Q: One arginine of bacterial endonuclease III, a DNA repair enzyme, meets both charged and greasy side chains of a 71-residue minibinder.

The target is: MGRRAVALADQAKRLRARMIVNKLAQAYPDWGPTLDFTTPLELLVATILAAQARDERVNEVTMPLFRRYRSPRDWLSVPDGVLEREIKPTGFFRQKTRAIKGACLGIVERFGGQVPRTMDDLVSLRGVGRKTASIVLGAAFGVPAIAVDRHVARVAARLGLTRSSDPAVIEEDLRSLLPRPQWVKATWTLVLHGRRTCRPVPECPRCPVLELCPYGLARTRPGAAPARGRAAAEPGGGHRKKIVSAESATGAAARPRRPRTLPRPRGRRPSGG

The starting binder is: FLENLKEFHRILKGVAEYLDEVVNYFEREGYVPPQEIRDAAELFAEVEILANYFVAQMKRENARRFGPGYT

Predicted complex (target, then binder):
Amino acid sequence: MGRRAVALADQAKRLRARMIVNKLAQAYPDWGPTLDFTTPLELLVATILAAQARDERVNEVTMPLFRRYRSPRDWLSVPDGVLEREIKPTGFFRQKTRAIKGACLGIVERFGGQVPRTMDDLVSLRGVGRKTASIVLGAAFGVPAIAVDRHVARVAARLGLTRSSDPAVIEEDLRSLLPRPQWVKATWTLVLHGRRTCRPVPECPRCPVLELCPYGLARTRPGAAPARGRAAAEPGGGHRKKIVSAESATGAAARPRRPRTLPRPRGRRPSGG
Amino acid sequence: FLENLKEFHRILKGVAEYLDEVVNYFEREGYVPPQEIRDAAELFAEVEILANYFVAQMKRENARRFGPGYT
């Protein structure tokens, strides 16, 4: 009985996940890699530059750079100050310079000058995280992968496709719900949905998947509290909150007596007669 | 057909809401809900969402084919 309920719940969730991804792909027909690249190295560099930058700005910056810098050794030979100035329009240019050079150094020293094709090898490169590696695997190598960034994490949680805030767990949850051929589509459609509609202050009444979204349905019911103003729900503001209260279980004596539970727990033993 | 689907959804929604209330009661009281209750809550939550979607889809299809007042 319990095994059948779990199996049916899994099947229903997989169906809902596929319906969500398909409807998001219809809502965002431009889904897919928007960064310009012709090689795995170009995509790796472009993805580093795209951190907190618009893809259009990154493409403007990389067009001349990819003509000049074709190998990992080319990137390493550029003086830091020169590269910093060339990528400055993408922001965070000192950090990005260090990331590009760190990744290229690892490629030269450990992978024979070729961008590696596995998750483990990619994330071993300095400046390359799991999200960047997933993008490179999916878009440059045709290896089905799910990239989890802050948009994917937020949207997947709201859709009820994950209960975790850990990107590795979120990735595994999404992999378990979707067929491999849809993993890249799921990544890009969830990212675009998070950027355009399911923002930190979400636009649920206009959401193309509202009818499939437990979060959206709860927020748009009559009497639900309205979403906060656009800036108030920004995830980055969370560290101004009070952290950690010592509200640990030292108050165990405040626990109510068990015999008066309403509603009744399912763990009640059958009468043996 | 549509009226039977709406009624089925109404029943599913009631069950899903009740199971959610039971889960929330255990959690507020500091207990882990029994596994059977968590499993049932998960199932009915998923099926309720799907039924909600299919009712909405059927209403849109009927309106498209027969006009908004037909259903």

How do they fit together?

A: Structures and outcomes here are all computed rather than measured, each effect coming from a comparison of predicted interfaces. That arginine, Arg16, forms a salt bridge with binder Glu46 and touches binder Ile49 and Leu50, all on the binder's second helix. Along that helix, Leu43, Tyr53 and Phe54 also rest against the target.

Q: What does A56K do to the binder?

A: Predicted binding stays about the same, so the start remains the current lead. Lysine, like alanine, lies against target Glu211, with no salt bridge despite the opposite charges. The pose shifts, and binder Glu46 loses its bridge to target Lys13.

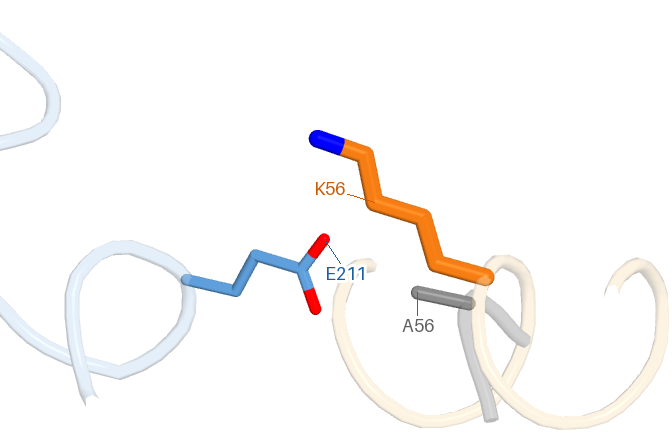
A56K beside target Glu211, with the old side chain gray, the new one orange and the target blue. Throughout, dashed lines are the polar contacts of just the one model drawn; the text follows the consensus of the predictions, so the two can differ.

Q: And L50F+Y53N?

A: This variant is expected to be a far weaker binder. Binder Leu50 normally nestles among target Ala12, Leu15, Arg16 and Met19, and binder Tyr53 against target Met19, Lys23 and Leu212. With both changed, the binder cannot be placed reliably. Crowding by phenylalanine, loss of the tyrosine ring, or both may be responsible.

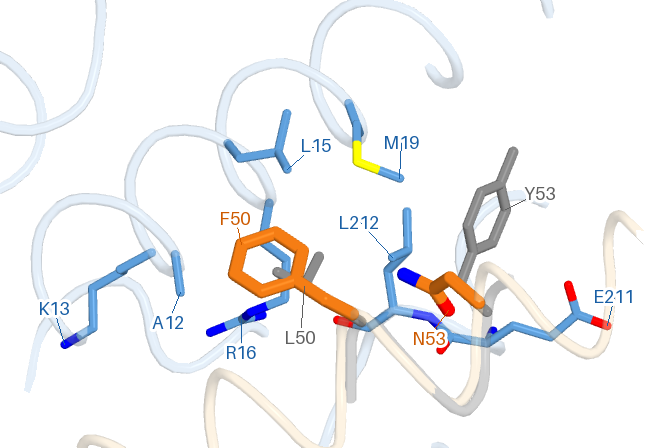
L50F+Y53N laid onto the earlier pose, near target Leu15, Arg16, Met19 and Leu212.

Q: What about A56N?

A: A stronger binder is expected, and it becomes the current lead. Asparagine keeps the contact with target Glu211 and adds a hydrogen bond, plausibly helping because its amide suits a carboxylate. As the pose shifts, binder Glu48 gains a salt bridge to target Arg221, while binder Glu46 loses its bridge to target Lys13.

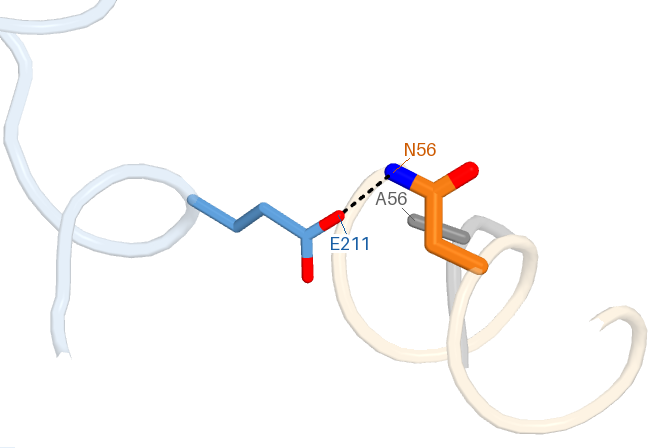
A56N beside target Glu211.

Q: How does N4E fare?

A: It is predicted to match the current lead and is not kept. Neither side chain at binder position 4 steadily touches the target, though the pose shifts.

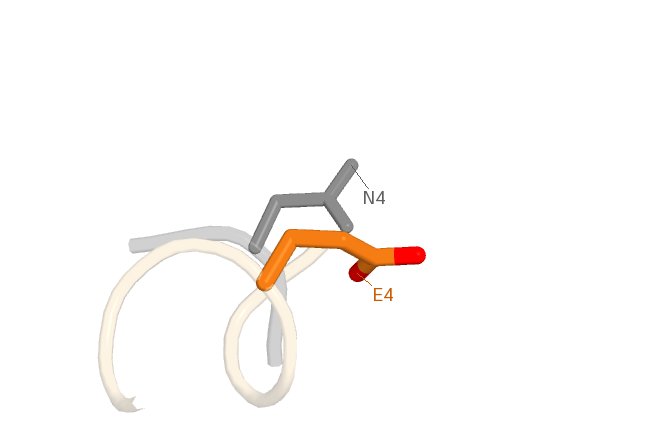
N4E, with no target residue close enough to draw.

Q: What comes of N56K+K59R?

A: The pair is expected to make a weaker binder, in a different pose. Binder Lys56 touches target Glu211 without the hydrogen bond, and position 59 has no steady contact before or after. The missing bond may matter, but the changes are not separated.

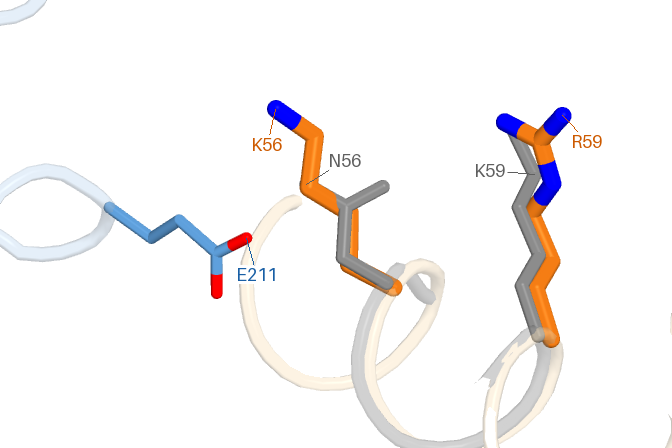
N56K+K59R with target Glu211.

Q: And F26L+N52G?

A: Expected binding is essentially unchanged, and the current lead stands. The pose shifts, but binder position 26 has no lasting contact either way, and binder Asn52 only grazes target Arg221, so glycine probably gives up little.

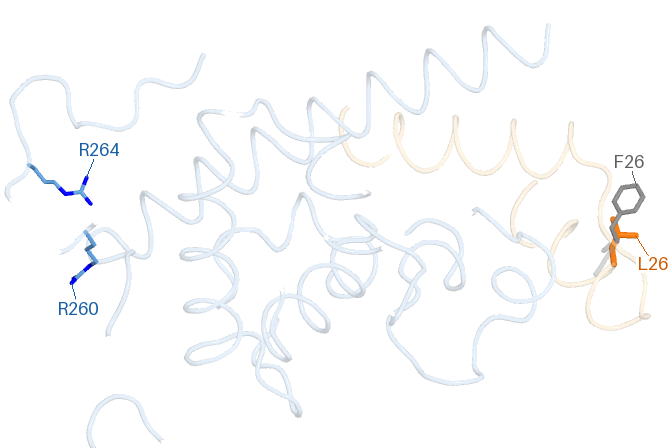
F26L with target Arg260 and Arg264.

Q: What does H9N do?

A: Neither a stronger nor a weaker binder is expected, so it is left behind. Binder position 9 makes no steady contact in either form. In a shifted pose, binder Tyr53 reaches target Glu211 and binder Glu48 loses its bridge to target Arg221.

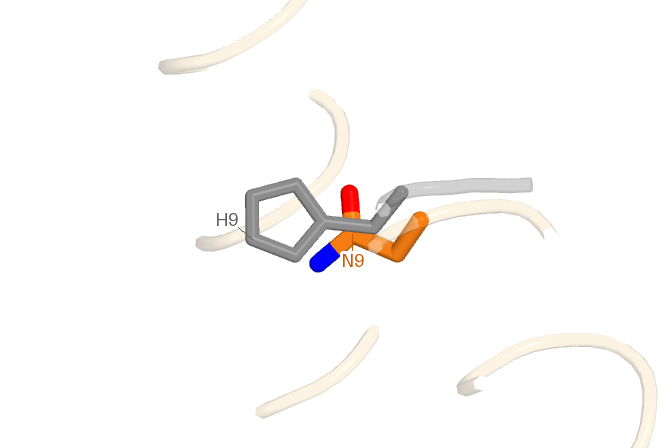
H9N, with no target residue within drawing range.

Q: How about E27I?

A: It is expected to be a weaker binder. Neither side chain steadily engages the target, so the cause seems indirect. The pose shifts and binder Glu48's bridge to target Arg221 breaks, but H9N loses that too without a penalty, so the contacts leave this unexplained.

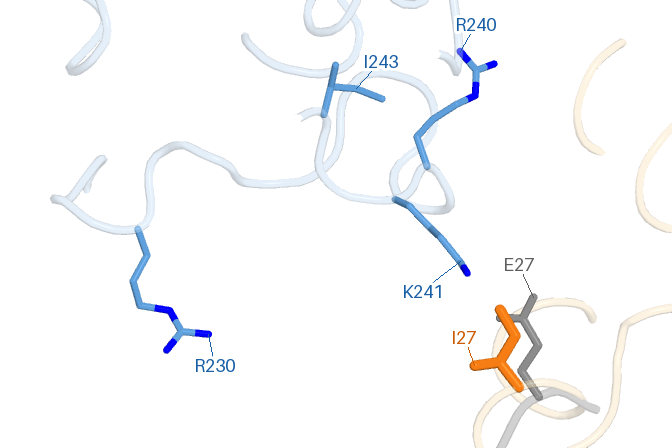
E27I with target Arg230, Arg240, Lys241 and Ile243.

Q: What happens with P34V+N56K?

A: A far stronger binder is expected, and this becomes the current lead. Binder position 34 has no steady contact as proline or valine, and Lys56 touches target Glu211 without asparagine's hydrogen bond. The pose shifts, however, and on the binder's first helix Asn4 now meets target Leu15 and Met19, while Glu7 meets target Leu15. Binder Lys13 escapes the like charge of target Arg221, although binder Glu42 and Glu48 lose their bridges to target Lys13 and Arg221, respectively.

Replacing rigid proline may let the helices settle differently. Lys56 brings no gain in the earlier variants, but valine never appears alone, so the credit stays with the pair.

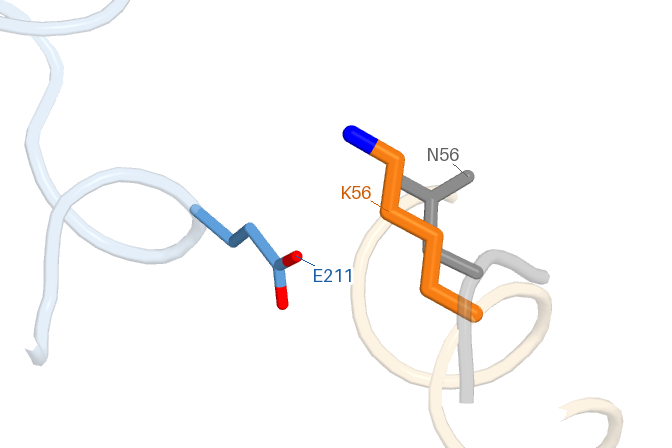
N56K beside target Glu211.

Q: And E21L?

A: That is expected to be a much weaker binder. In the current lead, binder Glu21 lies against target Met1 and forms a salt bridge with target Arg4. Leucine only touches the arginine and cannot pair with its charge, which probably explains the drop. Binder Glu36 also loses its hydrogen bond to the backbone of target Gly2.

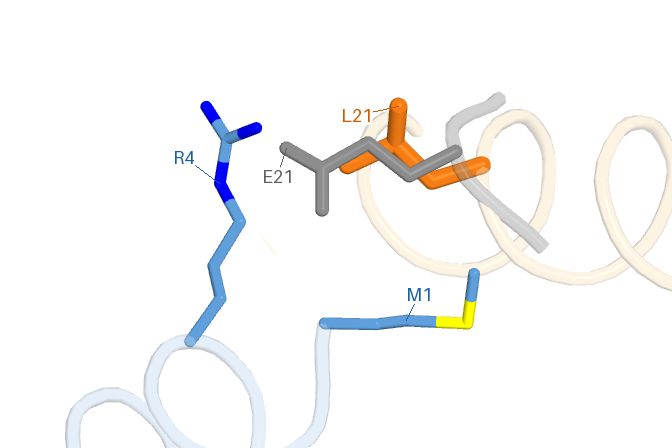
E21L with target Met1 and Arg4.

Q: What does N4E do on this current lead?

A: Predicted binding holds level, and asparagine stays. Both side chains lie against target Leu15 and Met19, nonpolar neighbours that presumably offer a charge nothing extra.

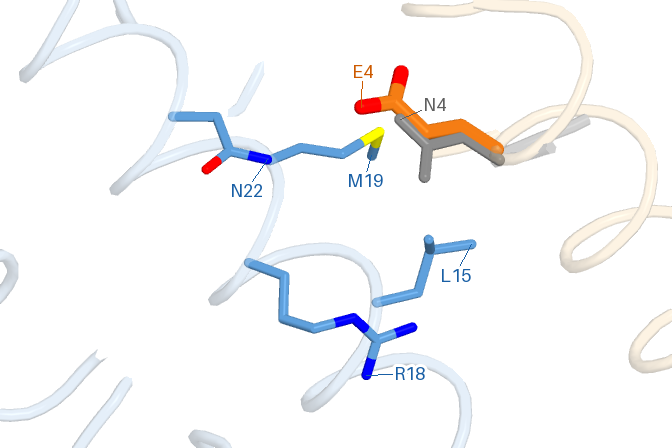
N4E with target Leu15, Arg18, Met19 and Asn22.

Q: How does V22M+F54M turn out?

A: The expectation is a far weaker binder. Binder Val22 touches target Met1, and binder Phe54 covers target Leu15 and Met19, but neither replacement holds a contact. The pose shifts, and binder Asn4 and Glu7 leave that same patch. Flexible methionines may fit worse than the firmer originals, though neither change can be blamed alone.

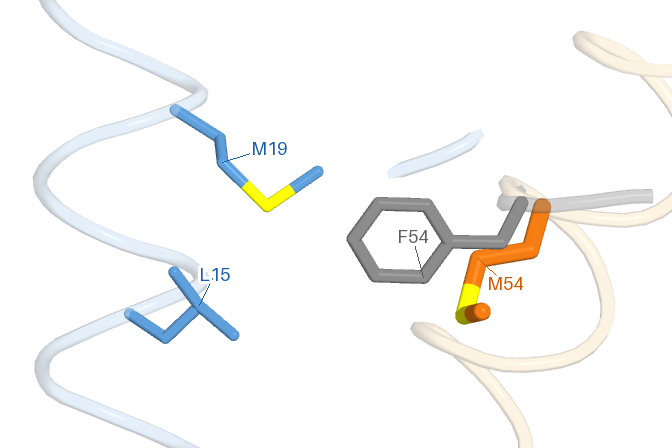
F54M with target Leu15 and Met19.

Q: What about N4Q+E46Y?

A: A weaker binder is expected. Binder Gln4 keeps its contacts with target Leu15 and Met19. Binder Tyr46 lies against target Lys13 and Arg16 but lacks glutamate's salt bridge to that arginine, which binder Ile49 also stops touching. The lost charge pair is a plausible, unisolated cause, even though binder Glu42 regains its bridge to target Lys13.

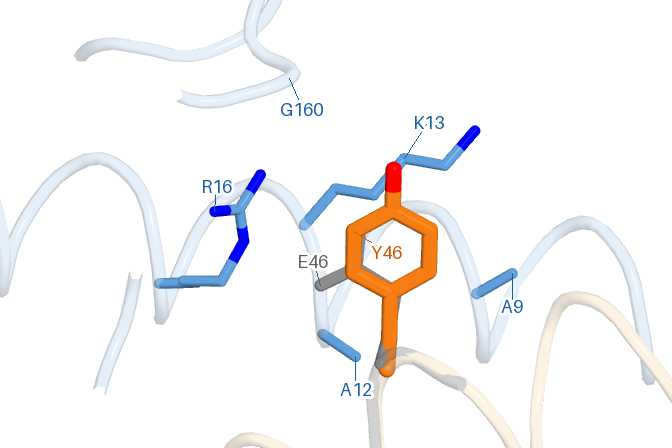
E46Y with target Ala9, Ala12, Lys13 and Arg16.

Q: And Q57E?

A: It is expected to bind about as well as the current lead and is not adopted. Binder position 57 has no stable target contact, neutral or charged.

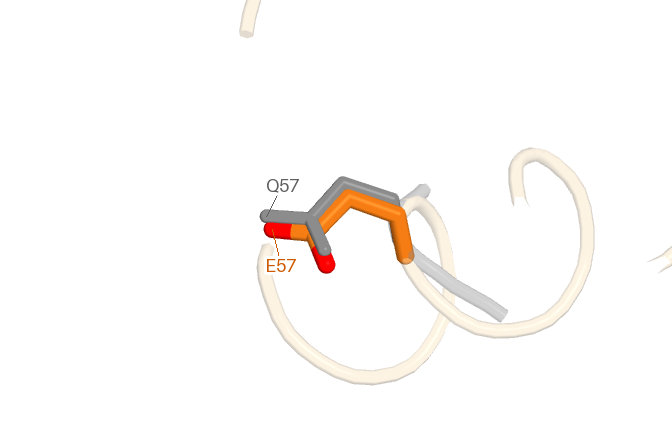
Q57E, with no target residue near enough to show.

Q: What does Y25L do?

A: It is expected to yield a weaker binder. Binder Tyr25 rests on target Met1, which the smaller leucine only brushes, suggesting that the ring's reach matters. Binder Glu36, Asp39 and Leu43 also lose contacts with target Gly2, Val6 and Ala5, respectively, while binder Glu42 gains target Ala9 and Lys13.

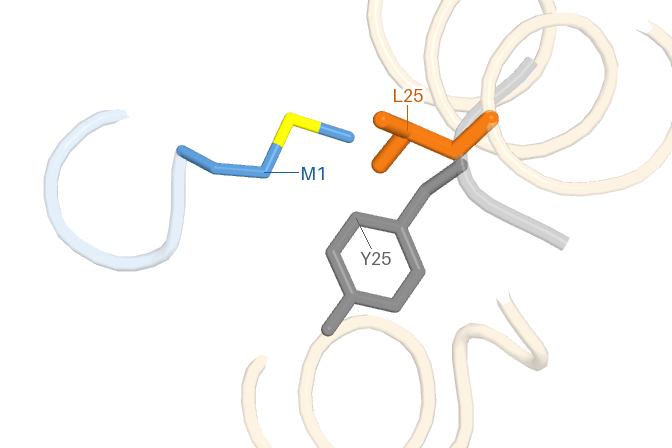
Y25L beside target Met1.

Q: How about A40N+E46L?

A: This variant is expected to be a much weaker binder. Binder Ala40 just skims target Ala5, and asparagine makes no steady contact. Binder Leu46 touches target Ala9, Ala12 and Lys13 but forfeits the bridge to Arg16, while binder Asp39 and Ile49 part from target Val6 and Arg16. Both variants replacing Glu46 suffer, which suggests its charge matters, though each carries another change.

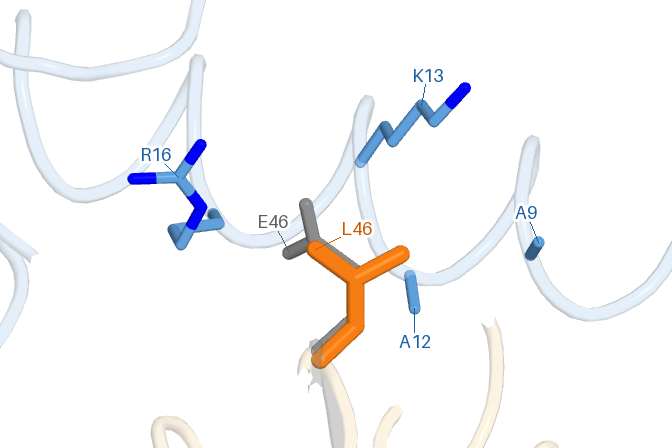
E46L with target Ala9, Ala12, Lys13 and Arg16.

Q: Which design comes out best?

A: The one carrying P34V+A56K relative to the start, expected to be a far stronger binder than the original, with a confidently predicted interface.

Its sequence is: FLENLKEFHRILKGVAEYLDEVVNYFEREGYVPVQEIRDAAELFAEVEILANYFVKQMKRENARRFGPGYT

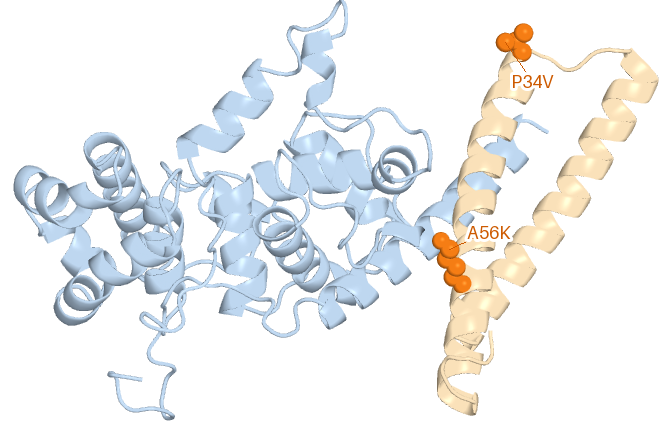
The whole final complex, with the target pale blue, the binder pale orange and side chains that differ from the start as orange spheres.

Q: What does this target want from a binder?

A: The predictions favor two helices laid along the target's N-terminal helix. Nonpolar and aromatic binder side chains carry the middle: Ile11, Leu43, Ile49, Leu50, Tyr53 and Phe54 cover a strip including target Leu8, Ala12, Leu15, Met19 and Leu212. Binder Tyr18, Val22 and Tyr25 gather around target Met1. Acidic side chains suit the target's arginines, with binder Glu17 and Glu21 facing Arg4, Glu46 facing Arg16, and Glu42 facing Arg163. Binder Arg60 pairs with target Glu211, and binder Val34 and Lys56 are favored together.

The predictions argue against replacing binder Glu21 or Glu46 with hydrophobic residues, shrinking Tyr25, or disturbing the pairs Leu50 and Tyr53 or Val22 and Phe54. Changes away from the interface are often neutral, but some accompany a shift in pose and in predicted binding, so they cannot be assumed harmless.